# Designing a minibinder for a Myb-like domain-containing protein

Our target was a Myb-like domain-containing protein from Candidatus Woesearchaeota, possibly just one domain of it.

Target sequence: MKQRQELIRPWTSEEEDLLRKTYPTTSDEEIRRIFGRSIESIKGKVYRLRIRRDWRVIKEKLSRKTKERWARIKEGQKNTS

Starting binder: GEKDWFEELVEEFYKALEEFKGQKNPKKKLELAAHIADIIEVLVDEGFGDDEEELRILKEMIKKAMQASGGFSEDVKRIFEKLMKKLEAQ

This is the structural model for those sequences.
Amino acid sequence: MKQRQELIRPWTSEEEDLLRKTYPTTSDEEIRRIFGRSIESIKGKVYRLRIRRDWRVIKEKLSRKTKERWARIKEGQKNTS
Amino acid sequence: GEKDWFEELVEEFYKALEEFKGQKNPKKKLELAAHIADIIEVLVDEGFGDDEEELRILKEMIKKAMQASGGFSEDVKRIFEKLMKKLEAQ
Repeated sequence: MKQRQELIRPWTSEEEDLLRKTYPTTSDEEIRRIFGRSIESIKGKVYRLRIRRDWRVIKEKLSRKTKERWARIKEGQKNTS
Repeated sequence: GEKDWFEELVEEFYKALEEFKGQKNPKKKLELAAHIADIIEVLVDEGFGDDEEELRILKEMIKKAMQASGGFSEDVKRIFEKLMKKLEAQ
């Protein structure tokens, strides 16, 4: 019974059109808010439609991972007296 | 265009891997290993590997990183294992 709910909301053509316009330039956090869908559902649809990110979103994602690593390193340095 | 970021990240991966192999400072070596894993994670997360040629390239990249893995932390090794499992599920 519960598994049926995971299949309930098919993508409409209006949603697909909006996805093509927004996904290349929109962060994962914001794209989830726009569509009200899980990131897994969105990325699965993006895969099937062959929609790709803009390079700037990719660079920002990589830069954020680096910044998070630096923040952990600085936090470790603070903890060593 | 759209294919440029894939090629740029693949190039950055191999550049970082060569730097990793030659890096003698343990702290910087760990940072390079994490950067290498981050590049592969972004590639997989953004859909690189969707066709057979891309999948072959990803598997080769992970294999080369694992072959050079002397000096990788347990966290980085775990990342590579997770990524390989993702690719095998495809």

Every structure and binding outcome here was computed, not measured.

## 1. E2R/F6I/E31A/A34E

Under the first variant, E2R/F6I/E31A/A34E, predicted interaction with the target was essentially unaffected. On the binder's second helix, E34 added a salt bridge to the target's R69, while A31 gave up a faint contact with its W70. On the first helix, I6 only grazed the target's R52, where phenylalanine had rested against it. Gains and losses may have cancelled, and the starting design remained our baseline.

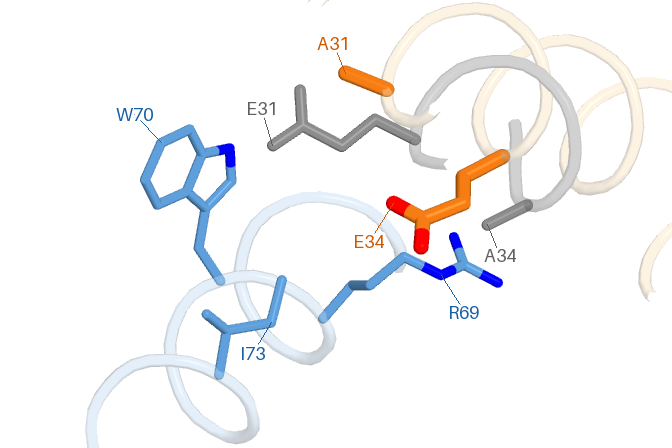
A34E and E31A near the target's R69, W70 and I73, with old side chains in gray, new ones in orange and target residues in blue. Throughout, dashed lines are the polar contacts of just the one model drawn; the text goes by what most predictions agree on, which may be fewer bonds.

## 2. E31W/D38N/I39T

With E31W/D38N/I39T introduced, the binder's predicted affinity held about steady. Its new W31 lay against the target's T66 and W70, and its T39 kept the contact with L62. At binder position 38, asparagine traded the salt bridge to the target's R69 for hydrogen bonds to R69, T66 and the K65 backbone. So a charge there seemed dispensable, though we stayed with the baseline.

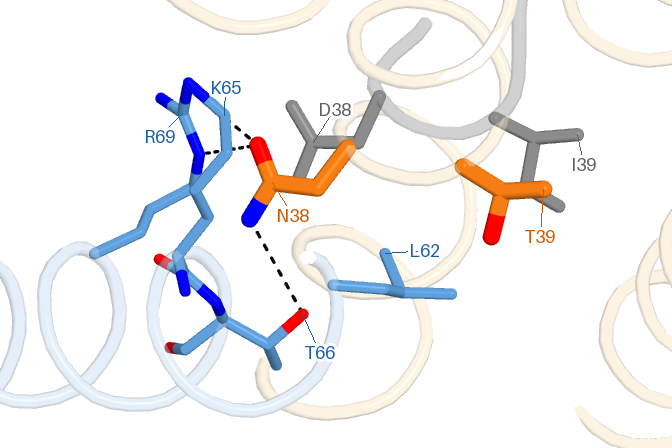
D38N and I39T beside the target's L62, K65, T66 and R69.

## 3. K21E/G47Y/E52P

Were the binder to take on K21E/G47Y/E52P, the model said, binding would improve. The contacts explained little. Binder positions 21 and 52 made no lasting contact before or after, and the new tyrosine, ending helix 2, merely brushed the target's Y47 and R52. Next door, the binder's F48 settled against the target's Y47 and R50, perhaps reflecting a better-arranged loop. All three mutations entered the baseline.

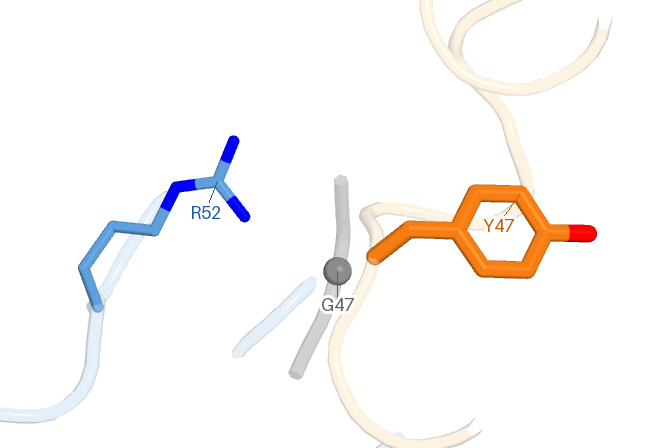
G47Y near the target's R52.

## 4. W5A/D38E/E41N/E46W

Next we modeled W5A/D38E/E41N/E46W, which appeared to impair binding severely, leaving no reliable docked structure. In the baseline, the binder's W5 had lain across the target's R52, R53, W55 and I58, and its E46 had paired with the target's R53 and K61. Removing that ring and that charge together may have been too much, but we could not apportion the blame.

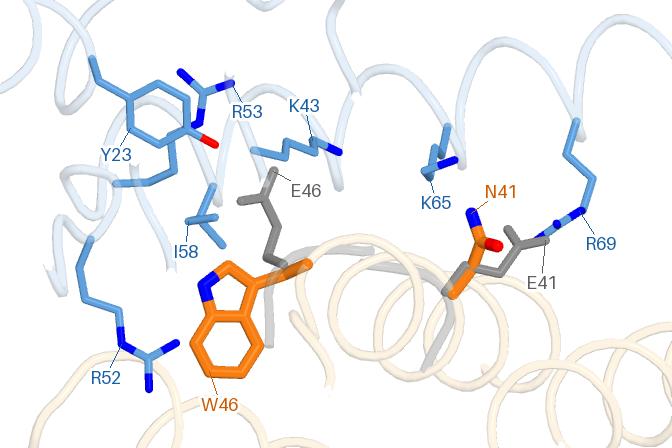
E46W and E41N laid onto the earlier design's pose, with the target's Y23, K43, R52, R53, I58, K65 and R69.

## 5. W5N/D45W/E46D

Under W5N/D45W/E46D, interaction was predicted to be disfavoured, and the binder shifted on the target. Its D46 still paired with the target's R53 and K61, but W45 lost aspartate's salt bridges to the target's K43 and K61. The binder's N5 kept the target's W55 and hydrogen-bonded to K59, while letting go of R52, R53 and I58. Either loss could have outweighed the new contacts.

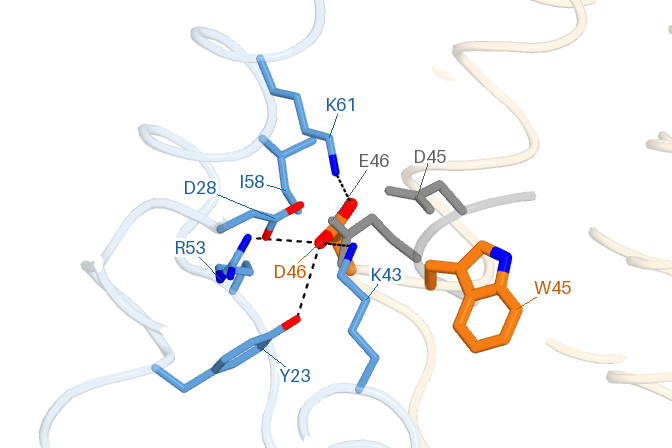
E46D and D45W among the target's Y23, D28, K43, R53, I58 and K61.

## 6. E8Q/A34I/D38E

With E8Q/A34I/D38E introduced, computed affinity fell. You might have expected otherwise, since the binder's I34 reached beyond the target's R69 to W70 and I73, and its E38 kept the salt bridge to R69. However, the binder's Q8 loosened its hold on the target's W55, and its V42 came away from I58. The contacts gave no clear culprit, and the baseline stood.

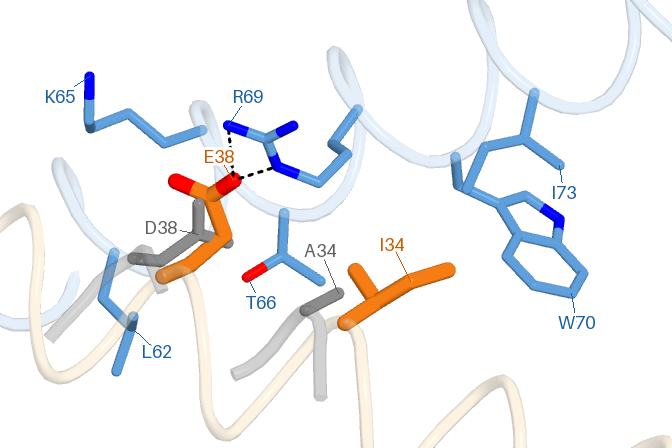
D38E and A34I facing the target's L62, K65, T66, R69, W70 and I73.

## 7. E8L/V42I/E46N

Adopting E8L/V42I/E46N meant a large predicted loss of binding, and the complex could not be placed with confidence. The binder's V42 had nestled among the target's I58, L62 and K65, where isoleucine might have been crowded. Asparagine at binder position 46, being neutral, could not replace glutamate's salt bridges to the target's R53 and K61.

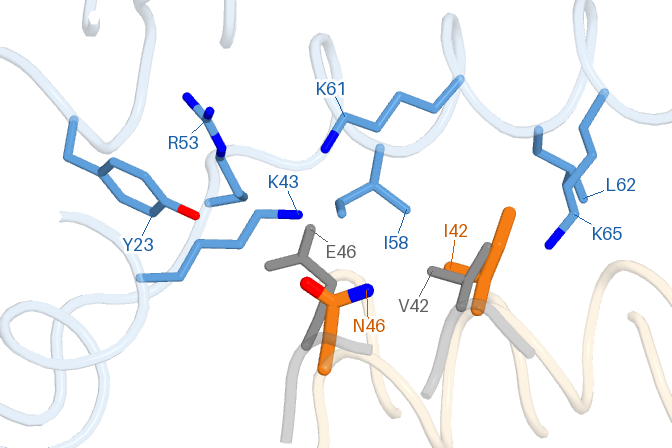
E46N and V42I with the target's Y23, K43, R53, I58, K61, L62 and K65.

## 8. A34L/D45S/F48L/E54K

Here we modeled A34L/D45S/F48L/E54K, and it appeared to impair binding badly, again without a trustworthy pose. The binder lost D45, which had paired with the target's K43 and K61, and the F48 ring, which had touched the target's Y47, R50, I51 and R52. E54K also put a positive charge where glutamate had bridged to the target's R52. A poorer charge match was a plausible contributor.

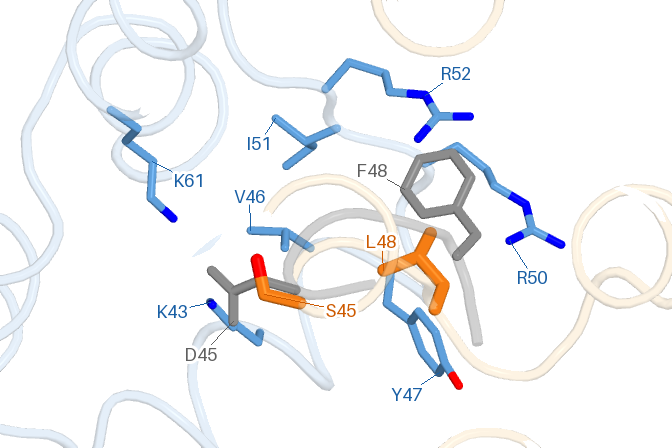
F48L and D45S laid onto the earlier design's pose, with the target's K43, V46, Y47, R50, I51, R52 and K61.

## 9. D38Y/G49F/I79D

Under D38Y/G49F/I79D, the model disfavoured the interaction. The binder's Y38 lay along the target's K65, T66 and R69, with a hydrogen bond to R69 replacing the salt bridge, while D79, on binder helix 4, formed its own bridge to that arginine. The binder's F49 found no lasting partner. Perhaps tyrosine was too bulky, or the loop needed its glycine.

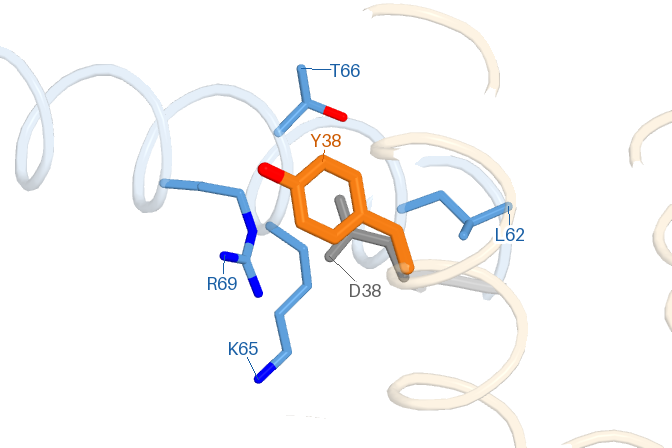
D38Y against the target's L62, K65, T66 and R69.

## 10. W5P/E8K/A34M/D50G

With W5P/E8K/A34M/D50G introduced, predicted affinity rose. The binder's P5 kept tryptophan's contacts with the target's W55 and I58, though not R52 or R53, and its K8 still leaned on W55. Its M34 extended from the target's R69 to W70 and I73, while its G50 gave up a salt bridge to R50.

Proline often suits the start of a helix, and flexible methionine can mould to a nonpolar surface. Yet isoleucine had reached the same target residues in a weaker variant, so reach alone was no explanation. All four mutations went into the baseline.

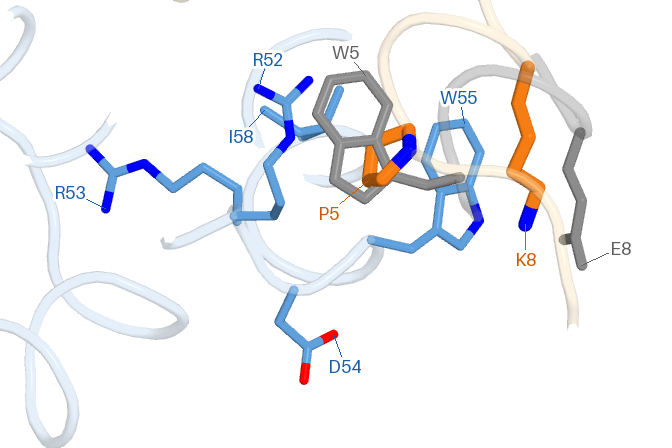
W5P and E8K near the target's R52, R53, D54, W55 and I58.

## 11. E31A/H35Y/D75Y

Taking on E31A/H35Y/D75Y brought no appreciable change in predicted binding. The binder's A31 touched the target's W70, as glutamate had. Its Y35 sat more firmly than histidine against the target's L62, and its Y75 gained a hydrogen bond to R69. These extra contacts apparently bought little, and we kept the baseline.

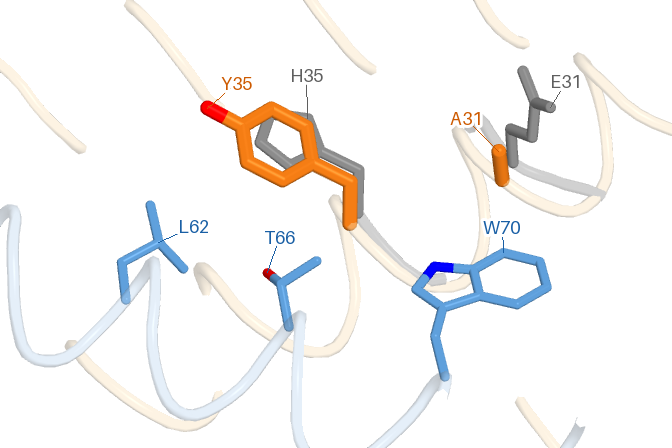
H35Y and E31A beside the target's L62, T66 and W70.

## 12. P5K/E46L/F48D/E54I

The next model carried P5K/E46L/F48D/E54I, which appeared to impair binding so much that no dependable pose emerged. Leucine could reproduce neither the binder E46's salt bridges to the target's R53 and K61 nor its hydrogen bond to Y23. The binder also lost E54, the partner of the target's R52, and P5, which had rested on W55 and I58.

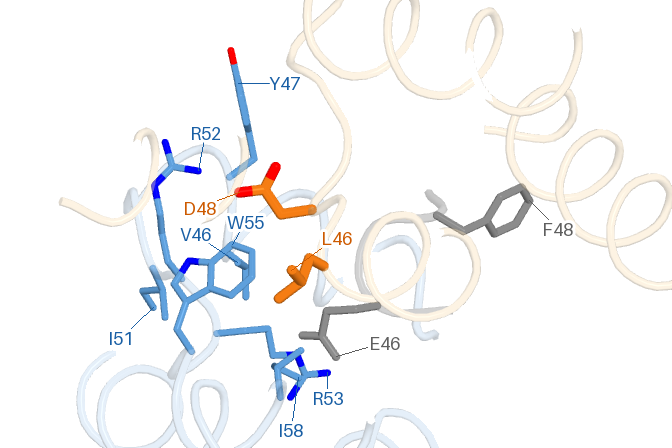
E46L and F48D with the target's V46, Y47, I51, R52, R53, W55 and I58.

## 13. L9A/E46Q/D51L

Under L9A/E46Q/D51L, predicted interaction was strongly disfavoured. The binder's Q46, shaped much like glutamate, hydrogen-bonded to the target's Y23 and K61, but the salt bridges were gone. Its A9 only skimmed the target's W55 and no longer reached I58, and its L51 left the target's Y47. The result suggested that charge mattered at position 46, although the other mutations could also have been responsible.

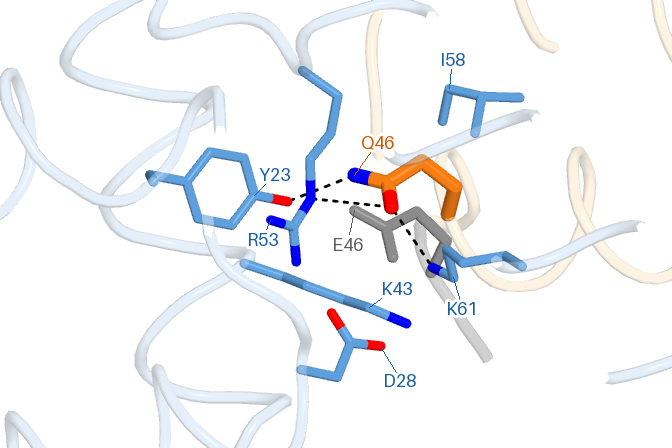
E46Q among the target's Y23, D28, K43, R53, I58 and K61.

## 14. D4E/K8N/A37R

With D4E/K8N/A37R introduced, modeled affinity dropped. The binder's N8 stayed on the target's W55, but its E4 did not keep aspartate's salt bridge to R52. On helix 2, the binder's R37 brought a positive charge close to the target's R69, which lost its salt bridge to the binder's E41. Repulsion may have disturbed that pairing.

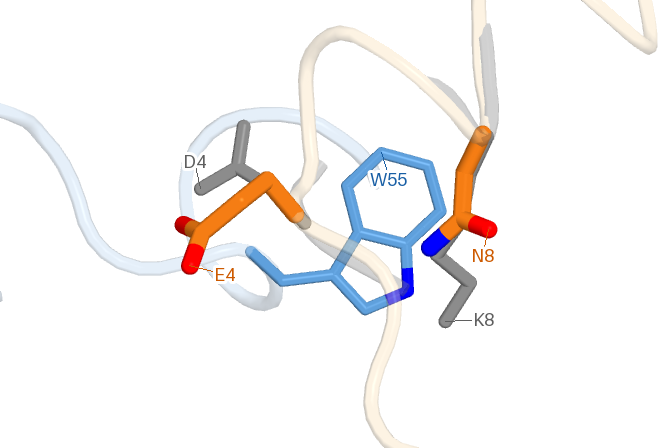
K8N and D4E with the target's W55, the old binder laid onto the new pose.

## 15. L30F/D38T/L58I

Giving the binder L30F/D38T/L58I resulted in a predicted improvement in binding. Its F30 lay against the target's W70 and I73, where leucine had made no lasting contact. Its T38 fitted against the target's L62, K65 and T66 and held R69 by a hydrogen bond instead of a salt bridge. The binder's I58 stayed out of the interface. An aromatic ring on a nonpolar patch and a compact polar residue were both plausible gains, and all three mutations joined the baseline.

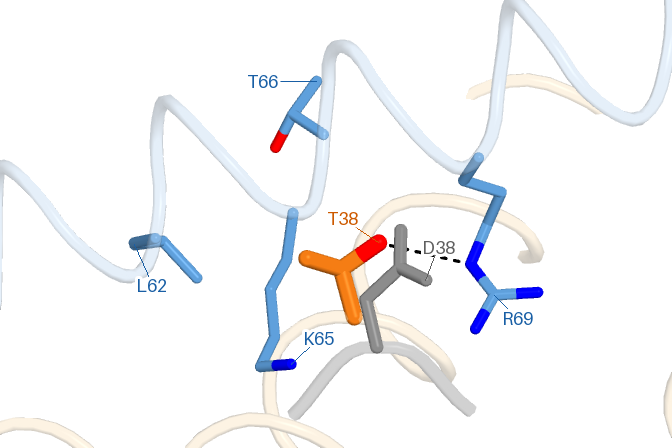
D38T beside the target's L62, K65, T66 and R69.

## 16. L9P/M34Y/A37S

We then modeled L9P/M34Y/A37S, which appeared to impair binding greatly. The binder's P9 lost the target's I58, and proline this far into helix 1 could have distorted it. The binder's Y34 stayed with the target's R69 but abandoned W70 and I73. A new hydrogen bond from the binder's S37 to that arginine evidently did not compensate.

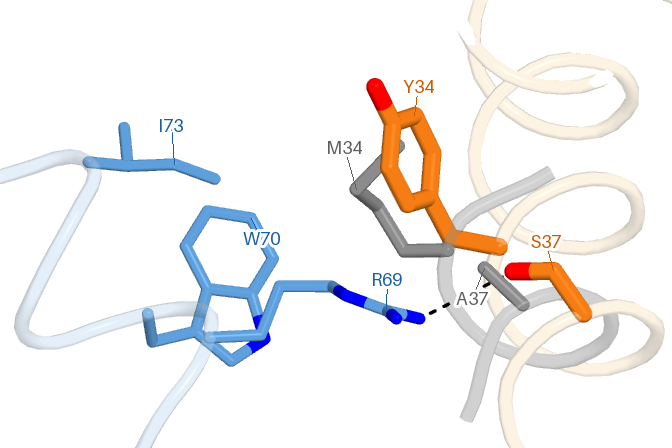
M34Y and A37S near the target's R69, W70 and I73.

## 17. E41D/D45P/E46G

Under E41D/D45P/E46G, interaction was heavily disfavoured in the prediction, with no credible docking. The binder's D45 had paired with the target's K61, and its E46 with K43, R53 and K61. Proline and glycine removed those charges and probably weakened the end of helix 2. E41D also shortened the side chain that had bridged to the target's R69.

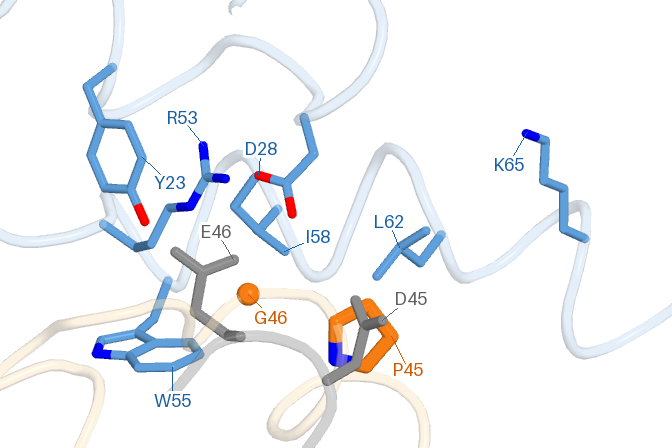
E46G and D45P with the target's Y23, D28, R53, W55, I58, L62 and K65.

## 18. A37R/D45R/Y47K

With A37R/D45R/Y47K introduced, predicted affinity fell steeply. The binder's R37 sat near the target's R69, and its R45 lost the salt bridge to the target's K61 while approaching K65. The binder's K47 did make contact with the target's K43 and Y47. Still, we had added positive charge opposite a basic surface, and repulsion was the natural reading.

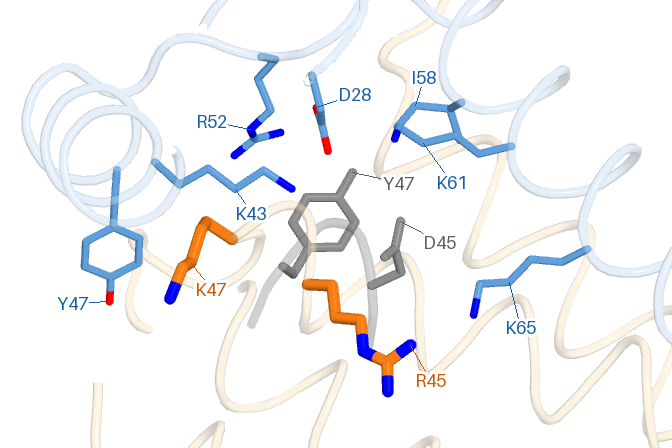
D45R and Y47K among the target's D28, K43, Y47, R52, I58, K61 and K65.

## 19. L9F/Y47E/D51I

Were the binder to carry L9F/Y47E/D51I, the model indicated, much of its binding would be lost. Its F9 still met the target's W55 and I58, and its E47 gained a salt bridge to R52. But the binder's P5 left the target's W55, and both I51 and P52 lost touch with the target's Y47. The larger ring may have displaced its neighbour, though the contacts did not settle the cause.

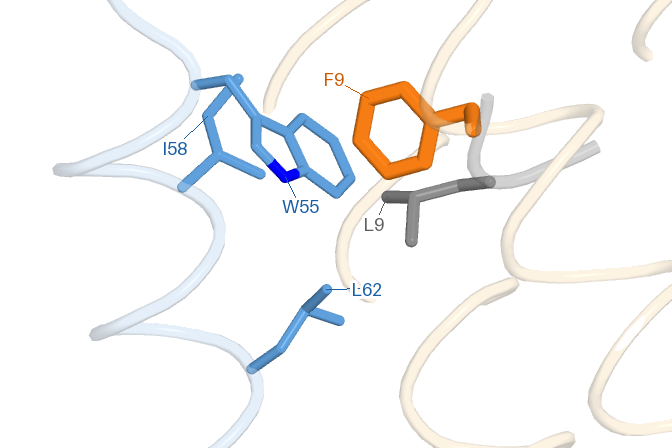
L9F against the target's W55, I58 and L62.

## What the predictions favored

The best design was variant 15, combining K21E/G47Y/E52P, W5P/E8K/A34M/D50G and L30F/D38T/L58I. It was predicted to bind far better than the starting design, with a confidently modeled interface.

Final binder: GEKDPFEKLVEEFYKALEEFEGQKNPKKKFELAMHIATIIEVLVDEYFGGDPEELRIIKEMIKKAMQASGGFSEDVKRIFEKLMKKLEAQ

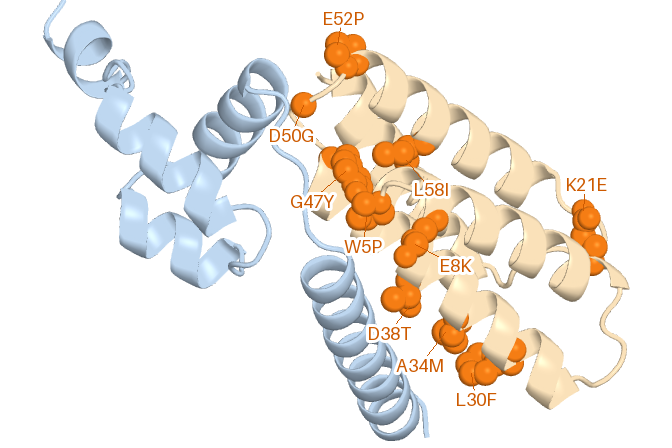
The final complex, with the target in pale blue, the binder in pale orange and side chains that differ from the start as orange spheres.

So what did this target want? Since mutations always came in groups, each preference is an inference. First, the predictions favored acidic side chains facing its basic ones: the binder's E46 against the target's K43, R53 and K61, D45 against K61, D4 and E54 against R52, and E41 against R69. Every variant that replaced D45 or E46 fared worse, even though both sat near the target's acidic D28.

Second, they favored well-fitted nonpolar contacts. The binder's P5 and L9 covered the target's W55 and I58, with K8 alongside, and its F30 and M34 covered W70 and I73. Between these patches, the binder's compact T38 and V42 met the target's L62 and K65. Farther along, the binder's D51 and P52 rested on the target's Y47.

The predictions argued against arginine at binder positions 37 and 45, longer or bulkier residues such as glutamate and tyrosine at 38, and trading L9 for alanine, proline or phenylalanine. Above all, they favored keeping the acidic pair at 45 and 46 and fitting nonpolar side chains to the patches around the target's W55 and W70.